# Fitting a nanobody to a Clostridium DUF3783 protein

A tyrosine stands on a helix of our target, a DUF3783 domain-containing protein from Clostridium, offering a broad ring to pack against and a hydroxyl for hydrogen bonding. Here we compare nanobody variants aimed at the surface around it. All structures and binding outcomes are computed, not measured.

Target sequence: MDLINEKVILAYGLTGADEEKFNDLLVKQNILPCRVIKKNMGNVTIREVLRDVKKTEGNSELPNEKLLIFSNFADKELYELIDDIRQIKSSDTILAAVTPTSINWTVSYLMHHLIAEREAYKKSK

Starting nanobody: QLQLVESGGGLVQAGGSMRLSCAASRNIINSFVGWHRQAPGKQRELVAKIFNSYRHYADSVKGRFTISRDNTKNTVYLQMNSLKVEDTAVYYCAAERIAFLETYWGQGTQVTVSS

Backbone model:
Amino acid sequence: MDLINEKVILAYGLTGADEEKFNDLLVKQNILPCRVIKKNMGNVTIREVLRDVKKTEGNSELPNEKLLIFSNFADKELYELIDDIRQIKSSDTILAAVTPTSINWTVSYLMHHLIAEREAYKKSK
Amino acid sequence: QLQLVESGGGLVQAGGSMRLSCAASRNIINSFVGWHRQAPGKQRELVAKIFNSYRHYADSVKGRFTISRDNTKNTVYLQMNSLKVEDTAVYYCAAERIAFLETYWGQGTQVTVSS
Repeated sequence: MDLINEKVILAYGLTGADEEKFNDLLVKQNILPCRVIKKNMGNVTIREVLRDVKKTEGNSELPNEKLLIFSNFADKELYELIDDIRQIKSSDTILAAVTPTSINWTVSYLMHHLIAEREAYKKSK
Repeated sequence: QLQLVESGGGLVQAGGSMRLSCAASRNIINSFVGWHRQAPGKQRELVAKIFNSYRHYADSVKGRFTISRDNTKNTVYLQMNSLKVEDTAVYYCAAERIAFLETYWGQGTQVTVSS
């Protein structure tokens, strides 16, 4: 299903209790749909994920991280949703918003970019 | 590493105006940036926050304070009008990076409103 113009969350690496907490948040906030990114989708672009492009051959594996990507959310909605996520203390999940620039990035490039920012923050402490 | 530097604080008469600036050492486009304040003997409280075109204000400052940003200068402003004695506090700039939900804080700037 093509979700390029839909309000959607792309999810990677959520399992167990973290997945249940996230799903409860989606139901409570009436946010549908949610699309899963698989570990072997490292060379798929964010645009291709939204378009449901089946491109798994020759892909790189993604790091062992938890990732949520928010697409087509209004600024107010994103502000409120991220605050709700913070309150349930899922602090190790990486969050991103789709932008005109990042929609053309591969999932792997986006994740490594965000991991690098987190590690730079940790070193400054 | 992101550093935040506040400026613009000082002494002002009640009913007056003041503009605070928060200069960021790095890009803040994908951050919630805002102002908190702490009066003597009170807990730090949110004053205003901005993300892209979305602005949020505490009820106590609505209609009197305006938050804005200049992305080319990585700077966020708080325009404070119709100041009251109860606005006296240390004002802190804060940036909340979306990616890992961590908050960077400035050192604070004193605002004193005299009657």

Numbering runs sequentially along each chain, not by an antibody scheme. That tyrosine is target Tyr79, and the nanobody's CDR1 and CDR2 loops gather around it and nearby Asp75. CDR3 reaches the target's Arg86, a strand at Leu95, and another helix bearing Glu117 and Tyr121. Each step mutates the current lead, the best nanobody so far.

## Step 1: p.Tyr54Asp and p.Glu96Asn

Is this pair harmful or helpful? Prediction: harmful, apparently.

In the lead, binder Tyr54 lies against target Asp75, Lys76 and Tyr79, while binder Glu96 forms a salt bridge with target Arg86. The variant cannot be placed reliably. Losing the ring, putting an acid near target Asp75 and neutralizing the bridge could each contribute.

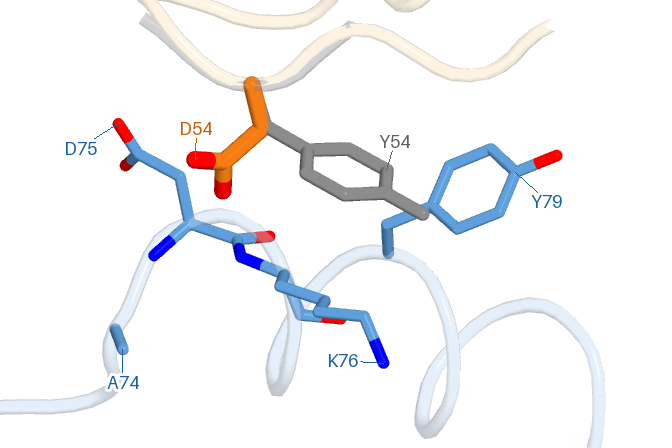
Binder p.Tyr54Asp laid onto the lead's pose, with the old side chain gray, the new one orange, and target Asp75, Lys76 and Tyr79 blue. Each close-up shows one of several predicted models, with close polar atoms joined by dashes; the text goes by what most predictions agree on, which may be fewer bonds.

## Step 2: p.Phe32Tyr and p.Phe51Tyr

Which direction does affinity move with these mutations? Prediction: downward.

Binder Phe32 in CDR1 touches target Tyr79 and Ile82, and Phe51 in CDR2 touches target Asp75 and Leu78. No dependable pose emerges, but the added hydroxyls may be costly to bury in this largely greasy patch.

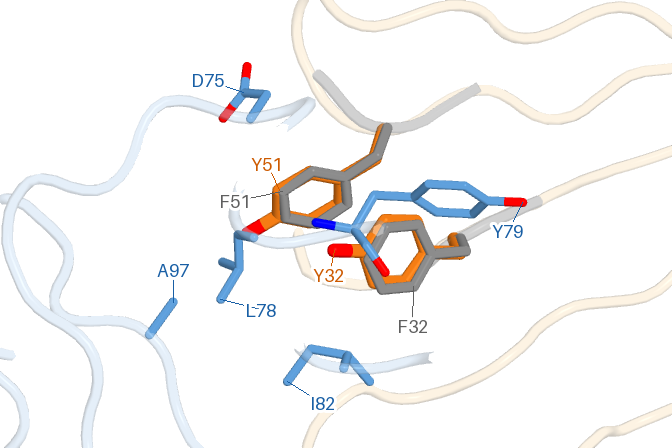
Binder p.Phe32Tyr and p.Phe51Tyr with target Asp75, Leu78, Tyr79 and Ile82.

## Step 3: p.Tyr54Gly and p.Tyr104Thr

Is this change neutral for binding? Prediction: no, it's detrimental.

Binder Tyr54 rests on target Tyr79 and its neighbors, and binder Tyr104 on target Tyr121. The new arrangement is uncertain, though removing both rings plausibly costs packing at both ends of the site.

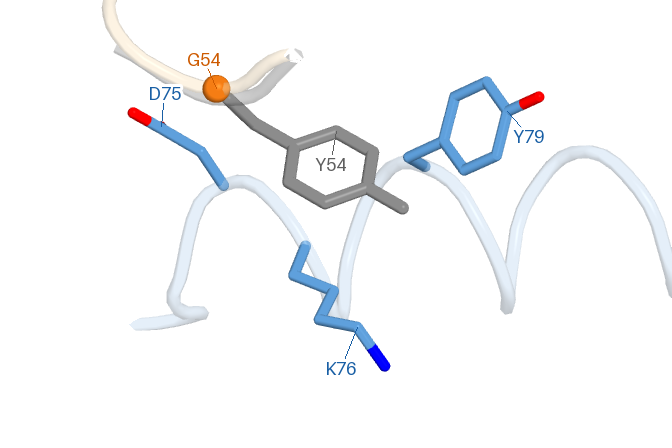
Binder p.Tyr54Gly overlaid on the lead's pose, beside target Asp75, Lys76 and Tyr79.

## Step 4: p.Phe32Ile and p.Asn52Tyr

Do these mutations harm or help? Prediction: they help greatly, and the variant becomes the current lead.

Binder Ile32 keeps target Tyr79 but gives up Ile82, which binder Phe51 now reaches. Binder Tyr52 packs against target Asp75 without the asparagine's hydrogen bond, and binder His56 leaves target Tyr79. The smaller residue at 32 may let its neighbor settle while the new ring adds surface, but neither mutation can be credited alone.

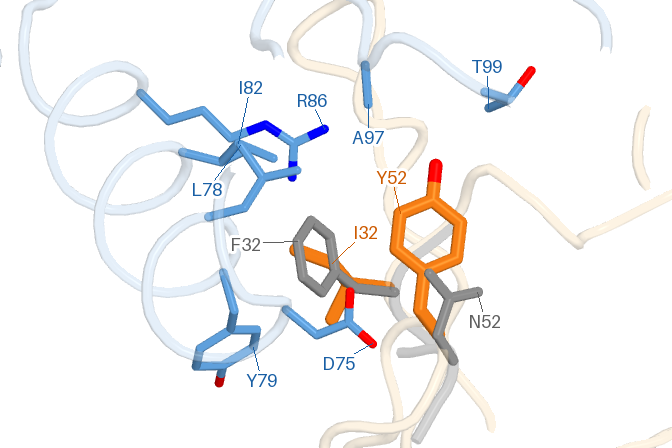
Binder p.Phe32Ile and p.Asn52Tyr with target Asp75, Tyr79 and Ile82.

## Step 5: p.Ser53Tyr and p.Ile98Asn

Which way does affinity go with this pair? Prediction: sharply downward.

Binder Ser53 hydrogen-bonds to target Asp75 through both backbone and side chain, and Ile98 in CDR3 meets target Ile82. With no trustworthy pose, we can only suspect crowding at 53 or a polar amide on a hydrophobic spot.

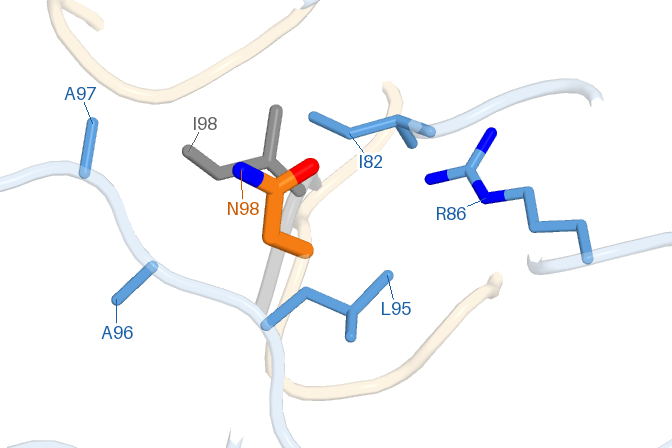
Binder p.Ile98Asn with target Ile82, Arg86 and Leu95.

## Step 6: p.Leu101Trp and p.Thr103Tyr

Is this CDR3 change neutral? Prediction: no, it's detrimental.

Binder Leu101 leans on target Arg86. Tryptophan also reaches target Ile85, Ser91 and Leu95 and hydrogen-bonds to the nearby backbone. Binder Tyr103 bonds to target Arg86, whereas threonine only grazed Tyr121. However, binder Arg97 loses its backbone bond to target Arg86, and binder Glu102 leaves target Tyr121. The added bulk may displace more useful contacts than it creates.

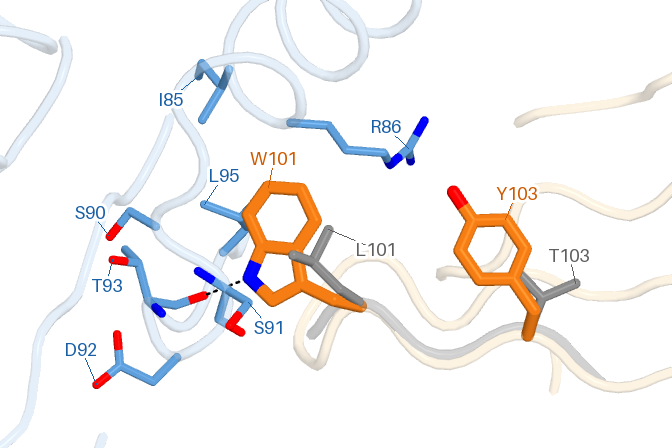
Binder p.Leu101Trp and p.Thr103Tyr with target Ile85, Arg86, Ser91 and Leu95.

## Step 7: p.Glu102Gln and p.Thr103Tyr

Is this combination harmful or helpful? Prediction: neither, apparently, so the lead stands.

Binder Gln102 still packs against target Tyr121 but lacks glutamate's hydrogen bond to it and salt bridge to target Lys125. Binder Tyr103, like threonine, hardly engages. Binder Phe100 shifts from target Glu117 and Tyr121 to Ile94 and Leu114. The polar bonds at 102 seem expendable.

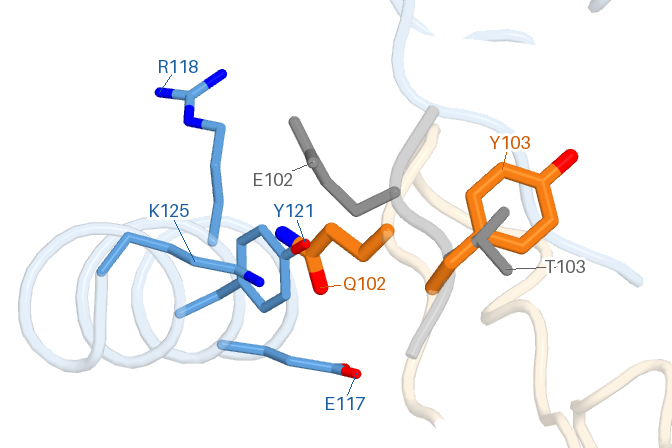
Binder p.Glu102Gln and p.Thr103Tyr with target Tyr121 and Lys125.

## Step 8: p.Ser53His and p.Ala99Gln

Where does affinity move with these mutations? Prediction: far downward.

Both replace small residues that sit close to the target: binder Ser53 at target Asp75, and binder Ala99, whose backbone pairs with that of target Leu95. Larger side chains may block such close approaches, although the variant's placement is unresolved.

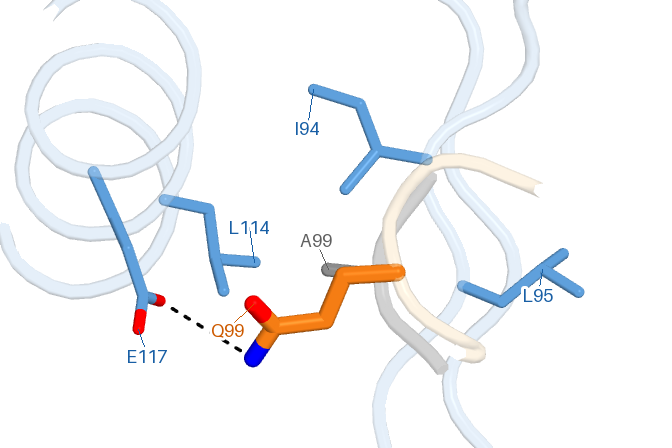
Binder p.Ala99Gln with target Leu95, Leu114 and Glu117.

## Step 9: p.Glu96Tyr and p.Phe100Ala

Is this pair neutral as far as binding goes? Prediction: no, it's severely detrimental.

The mutations remove binder Glu96's charge, paired with target Arg86, and binder Phe100's ring, which covers target Glu117, Arg118 and Tyr121. No convincing complex results. Alanine probably leaves that helix poorly covered, but either change could be responsible.

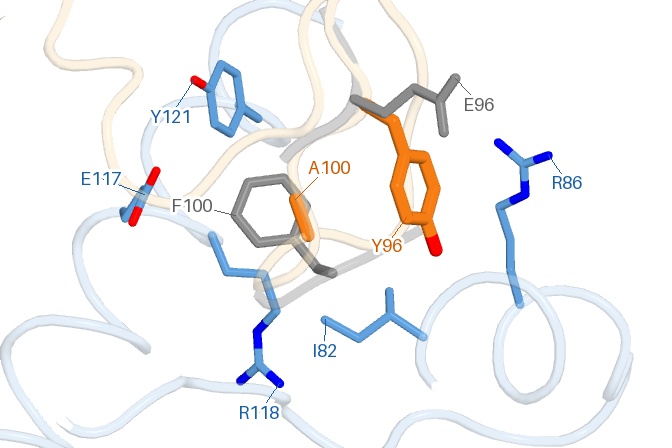
Binder p.Phe100Ala and p.Glu96Tyr with target Arg86, Glu117, Arg118 and Tyr121.

## Step 10: p.Arg97Gln and p.Leu101Glu

Harmful or helpful? Prediction: neither, apparently, and the lead is unchanged.

Binder Gln97 replaces arginine's salt bridge to target Glu117 with a hydrogen bond, drops the backbone bond to target Arg86 and touches Tyr121. Binder Glu101 lies against target Arg86 as leucine did. Target Tyr121 loses binder Glu102 but gains binder Leu2 and Asn27, so the trades may cancel.

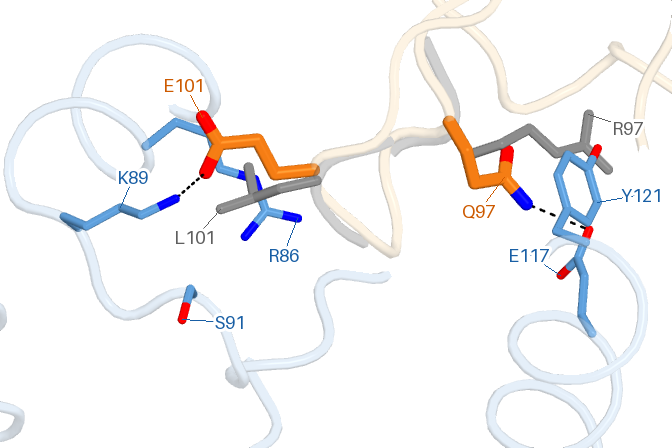
Binder p.Arg97Gln and p.Leu101Glu with target Arg86, Glu117 and Tyr121.

## Step 11: p.Phe51Leu and p.Ala99Ser

Which direction does affinity take? Prediction: it stays put, as does the lead.

Binder Leu51 retains target Leu78 and Tyr79 but falls short of Ile82. Binder Ser99 preserves the backbone pairing with target Leu95 and adds a hydrogen bond to target Glu117. A smaller hydrophobe and a compact polar residue seem acceptable, at least together.

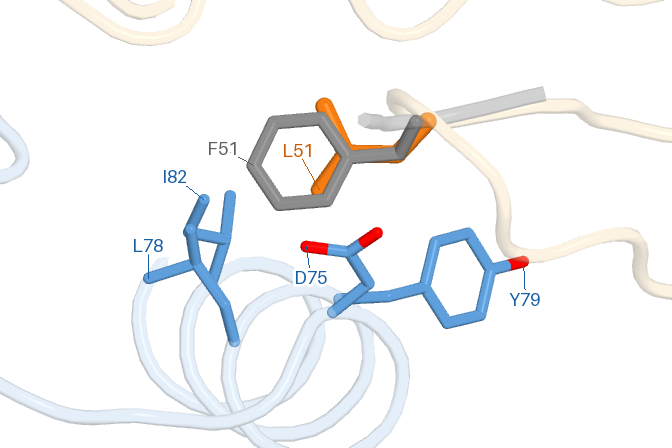
Binder p.Phe51Leu with target Leu78, Tyr79 and Ile82.

## Step 12: p.Arg97Tyr and p.Leu101Asp

Is this a neutral change? Prediction: yes, neutral, and it is not carried forward.

Binder Tyr97 exchanges arginine's bonds for a hydrogen bond to target Glu117 and packing against Glu117 and Tyr121, both of which binder Phe100 releases. Binder Asp101 keeps target Arg86 and adds Ser91. Both positions again appear accommodating.

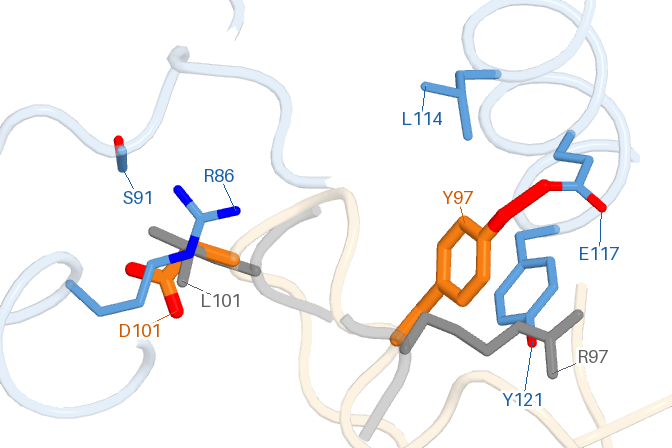
Binder p.Arg97Tyr and p.Leu101Asp with target Arg86, Ser91, Glu117 and Tyr121.

## Step 13: p.Lys49Tyr and p.Glu102Leu

Are these mutations harmful or helpful? Prediction: very harmful, apparently.

In the lead, Lys49 of CDR2 lies along target Tyr79, and binder Glu102 engages target Tyr121 and Lys125. The variant has no reliable fit. A rigid ring may sit poorly where flexible lysine did, but this step cannot separate the mutations.

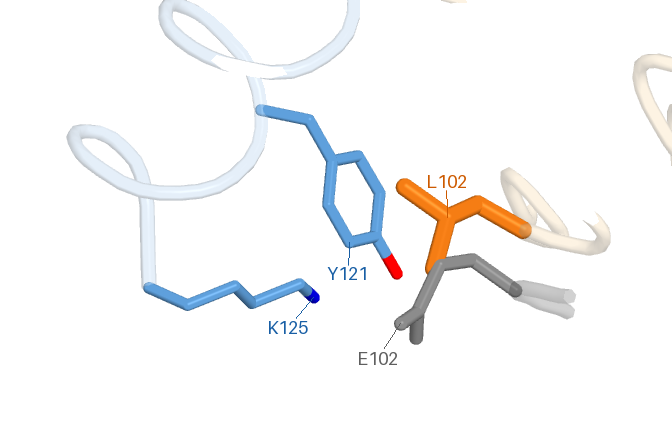
Binder p.Glu102Leu with target Tyr121 and Lys125.

## Step 14: p.Tyr54Phe and p.Ala99Ile

Which way does this pair move affinity? Prediction: steeply downward.

Binder position 54, beside target Asp75, Lys76 and Tyr79, loses its hydroxyl. Position 99 gains a branched side chain where the backbone meets target Leu95. Crowding there is plausible, but without a credible pose the hydroxyl remains a suspect too.

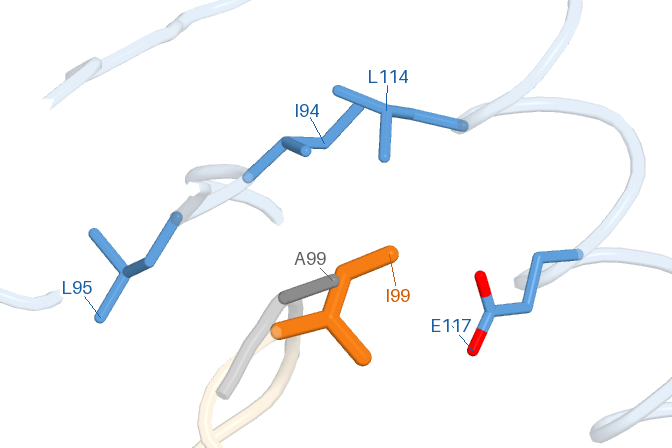
Binder p.Ala99Ile with target Ile94, Leu95 and Leu114.

## Step 15: p.Tyr52Val and p.Ser53Arg

Is this CDR2 change neutral? Prediction: no, it's detrimental.

Binder Val52 still touches target Asp75, and binder Arg53 keeps the backbone bond to it, but serine's side-chain bond is gone. Binder Phe51 also slips off target Ile82. A well-placed hydroxyl may suit the aspartate better than a long positive chain, though the missing ring could matter too.

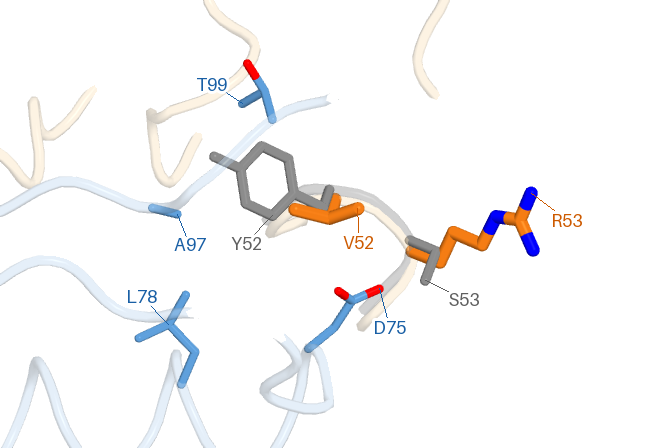
Binder p.Tyr52Val and p.Ser53Arg with target Asp75, Leu78 and Ala97.

## Step 16: p.Glu96Met and p.Phe100Met

Do these methionines harm or help? Prediction: they harm, and badly.

Methionine cannot reproduce binder Glu96's salt bridge to target Arg86, and lacks the flat face that binder Phe100 presents around target Arg118. Either loss might explain the result, as the modelled complex is too uncertain to read.

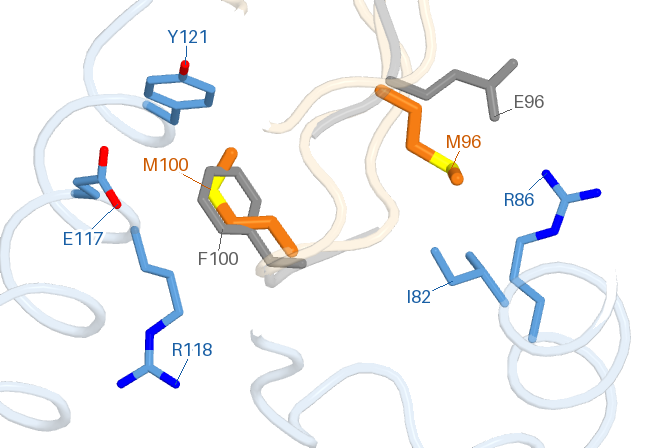
Binder p.Phe100Met and p.Glu96Met with target Arg86, Glu117, Arg118 and Tyr121.

## Step 17: p.Leu101Gly and p.Glu102Leu

Which direction does affinity move here? Prediction: upward, making this the current lead.

Binder Gly101 only brushes target Arg86, and binder Leu102 packs against target Tyr121 without glutamate's polar bonds. Binder Ala99 gains a backbone bond to target Arg86 and contact with Leu114. Meanwhile, binder Glu96 and Arg97 lose their bonds to target Arg86, and binder Phe100 leaves target Tyr121.

Glycine may let the loop reseat while leucine suits the aromatic ring. Since Leu102 is acceptable here, p.Lys49Tyr becomes the likelier problem in step 13.

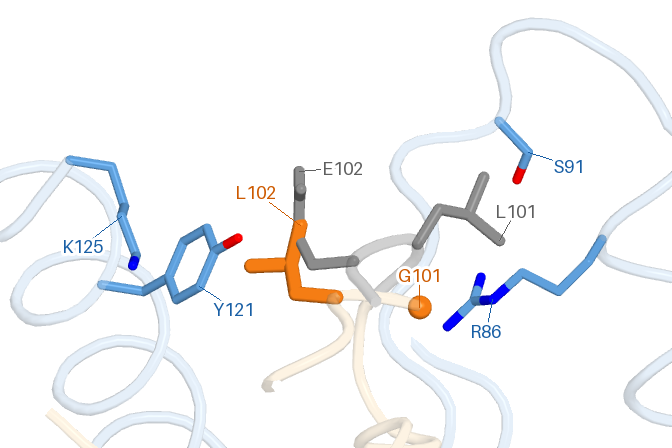
Binder p.Glu102Leu and p.Leu101Gly with target Arg86, Tyr121 and Lys125.

## Step 18: p.Lys49Ile and p.Ala99Asp

Is this pair neutral for binding? Prediction: no, it's strongly detrimental.

Binder Ile49 touches target Tyr79 but lacks lysine's hydrogen bond. Binder Asp99 keeps the backbone pairing with target Leu95, loses target Arg86 and Leu114, and brings its negative charge near target Glu117, where repulsion is likely. Binder Leu102 also parts from target Tyr121.

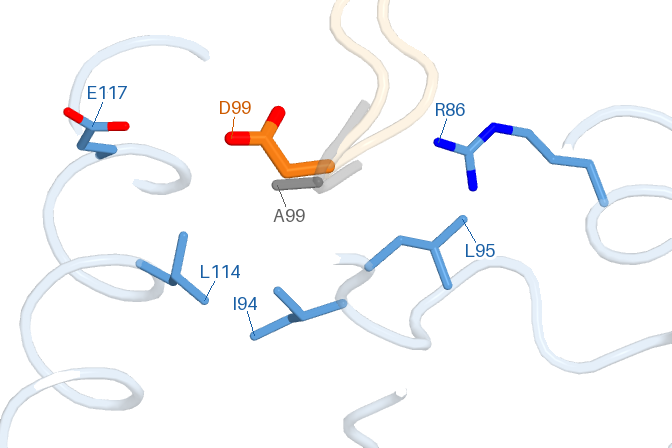
Binder p.Ala99Asp with target Arg86, Leu95, Leu114 and Glu117.

## The final design: p.Phe32Ile, p.Asn52Tyr, p.Leu101Gly and p.Glu102Leu

The best design carries the mutations of steps 4 and 17. It ranks far above the start in predicted binding, with moderate confidence in its modelled interface.

Final sequence: QLQLVESGGGLVQAGGSMRLSCAASRNIINSIVGWHRQAPGKQRELVAKIFYSYRHYADSVKGRFTISRDNTKNTVYLQMNSLKVEDTAVYYCAAERIAFGLTYWGQGTQVTVSS

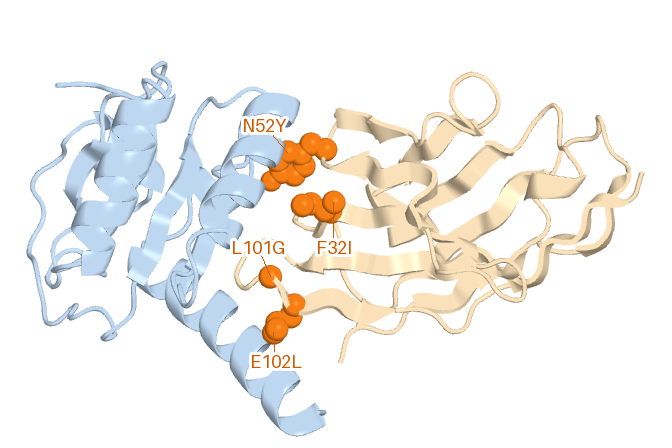
The whole final complex, with the target pale blue, the binder pale orange and side chains that differ from the start as orange spheres.

## What this target wants

Because the mutations come in pairs, preferences at single positions are inferences. Around target Tyr79 and Asp75, the predictions favor hydrophobic side chains at binder positions 32 and 51, tyrosines at 52 and 54, lysine at 49 and a small, hydrogen-bonding serine at 53.

In CDR3, they favor hydrophobic Ile98 against target Ile82, a small residue at 99 pairing with target Leu95, and aromatic Phe100 against target Arg118. Binder Gly101 and Leu102 do well together, with Leu102 and Tyr104 covering target Tyr121. Binder position 97 accepts varied side chains that can bond to target Glu117.

The predictions argue against bulk at binder positions 53 and 99, an acid at 99, added hydroxyls at 32 and 51 together, and large rings at both 101 and 103. Binder Glu96 is safest left alone, since every variant replacing it ranks lower, even though the final model does without its salt bridge.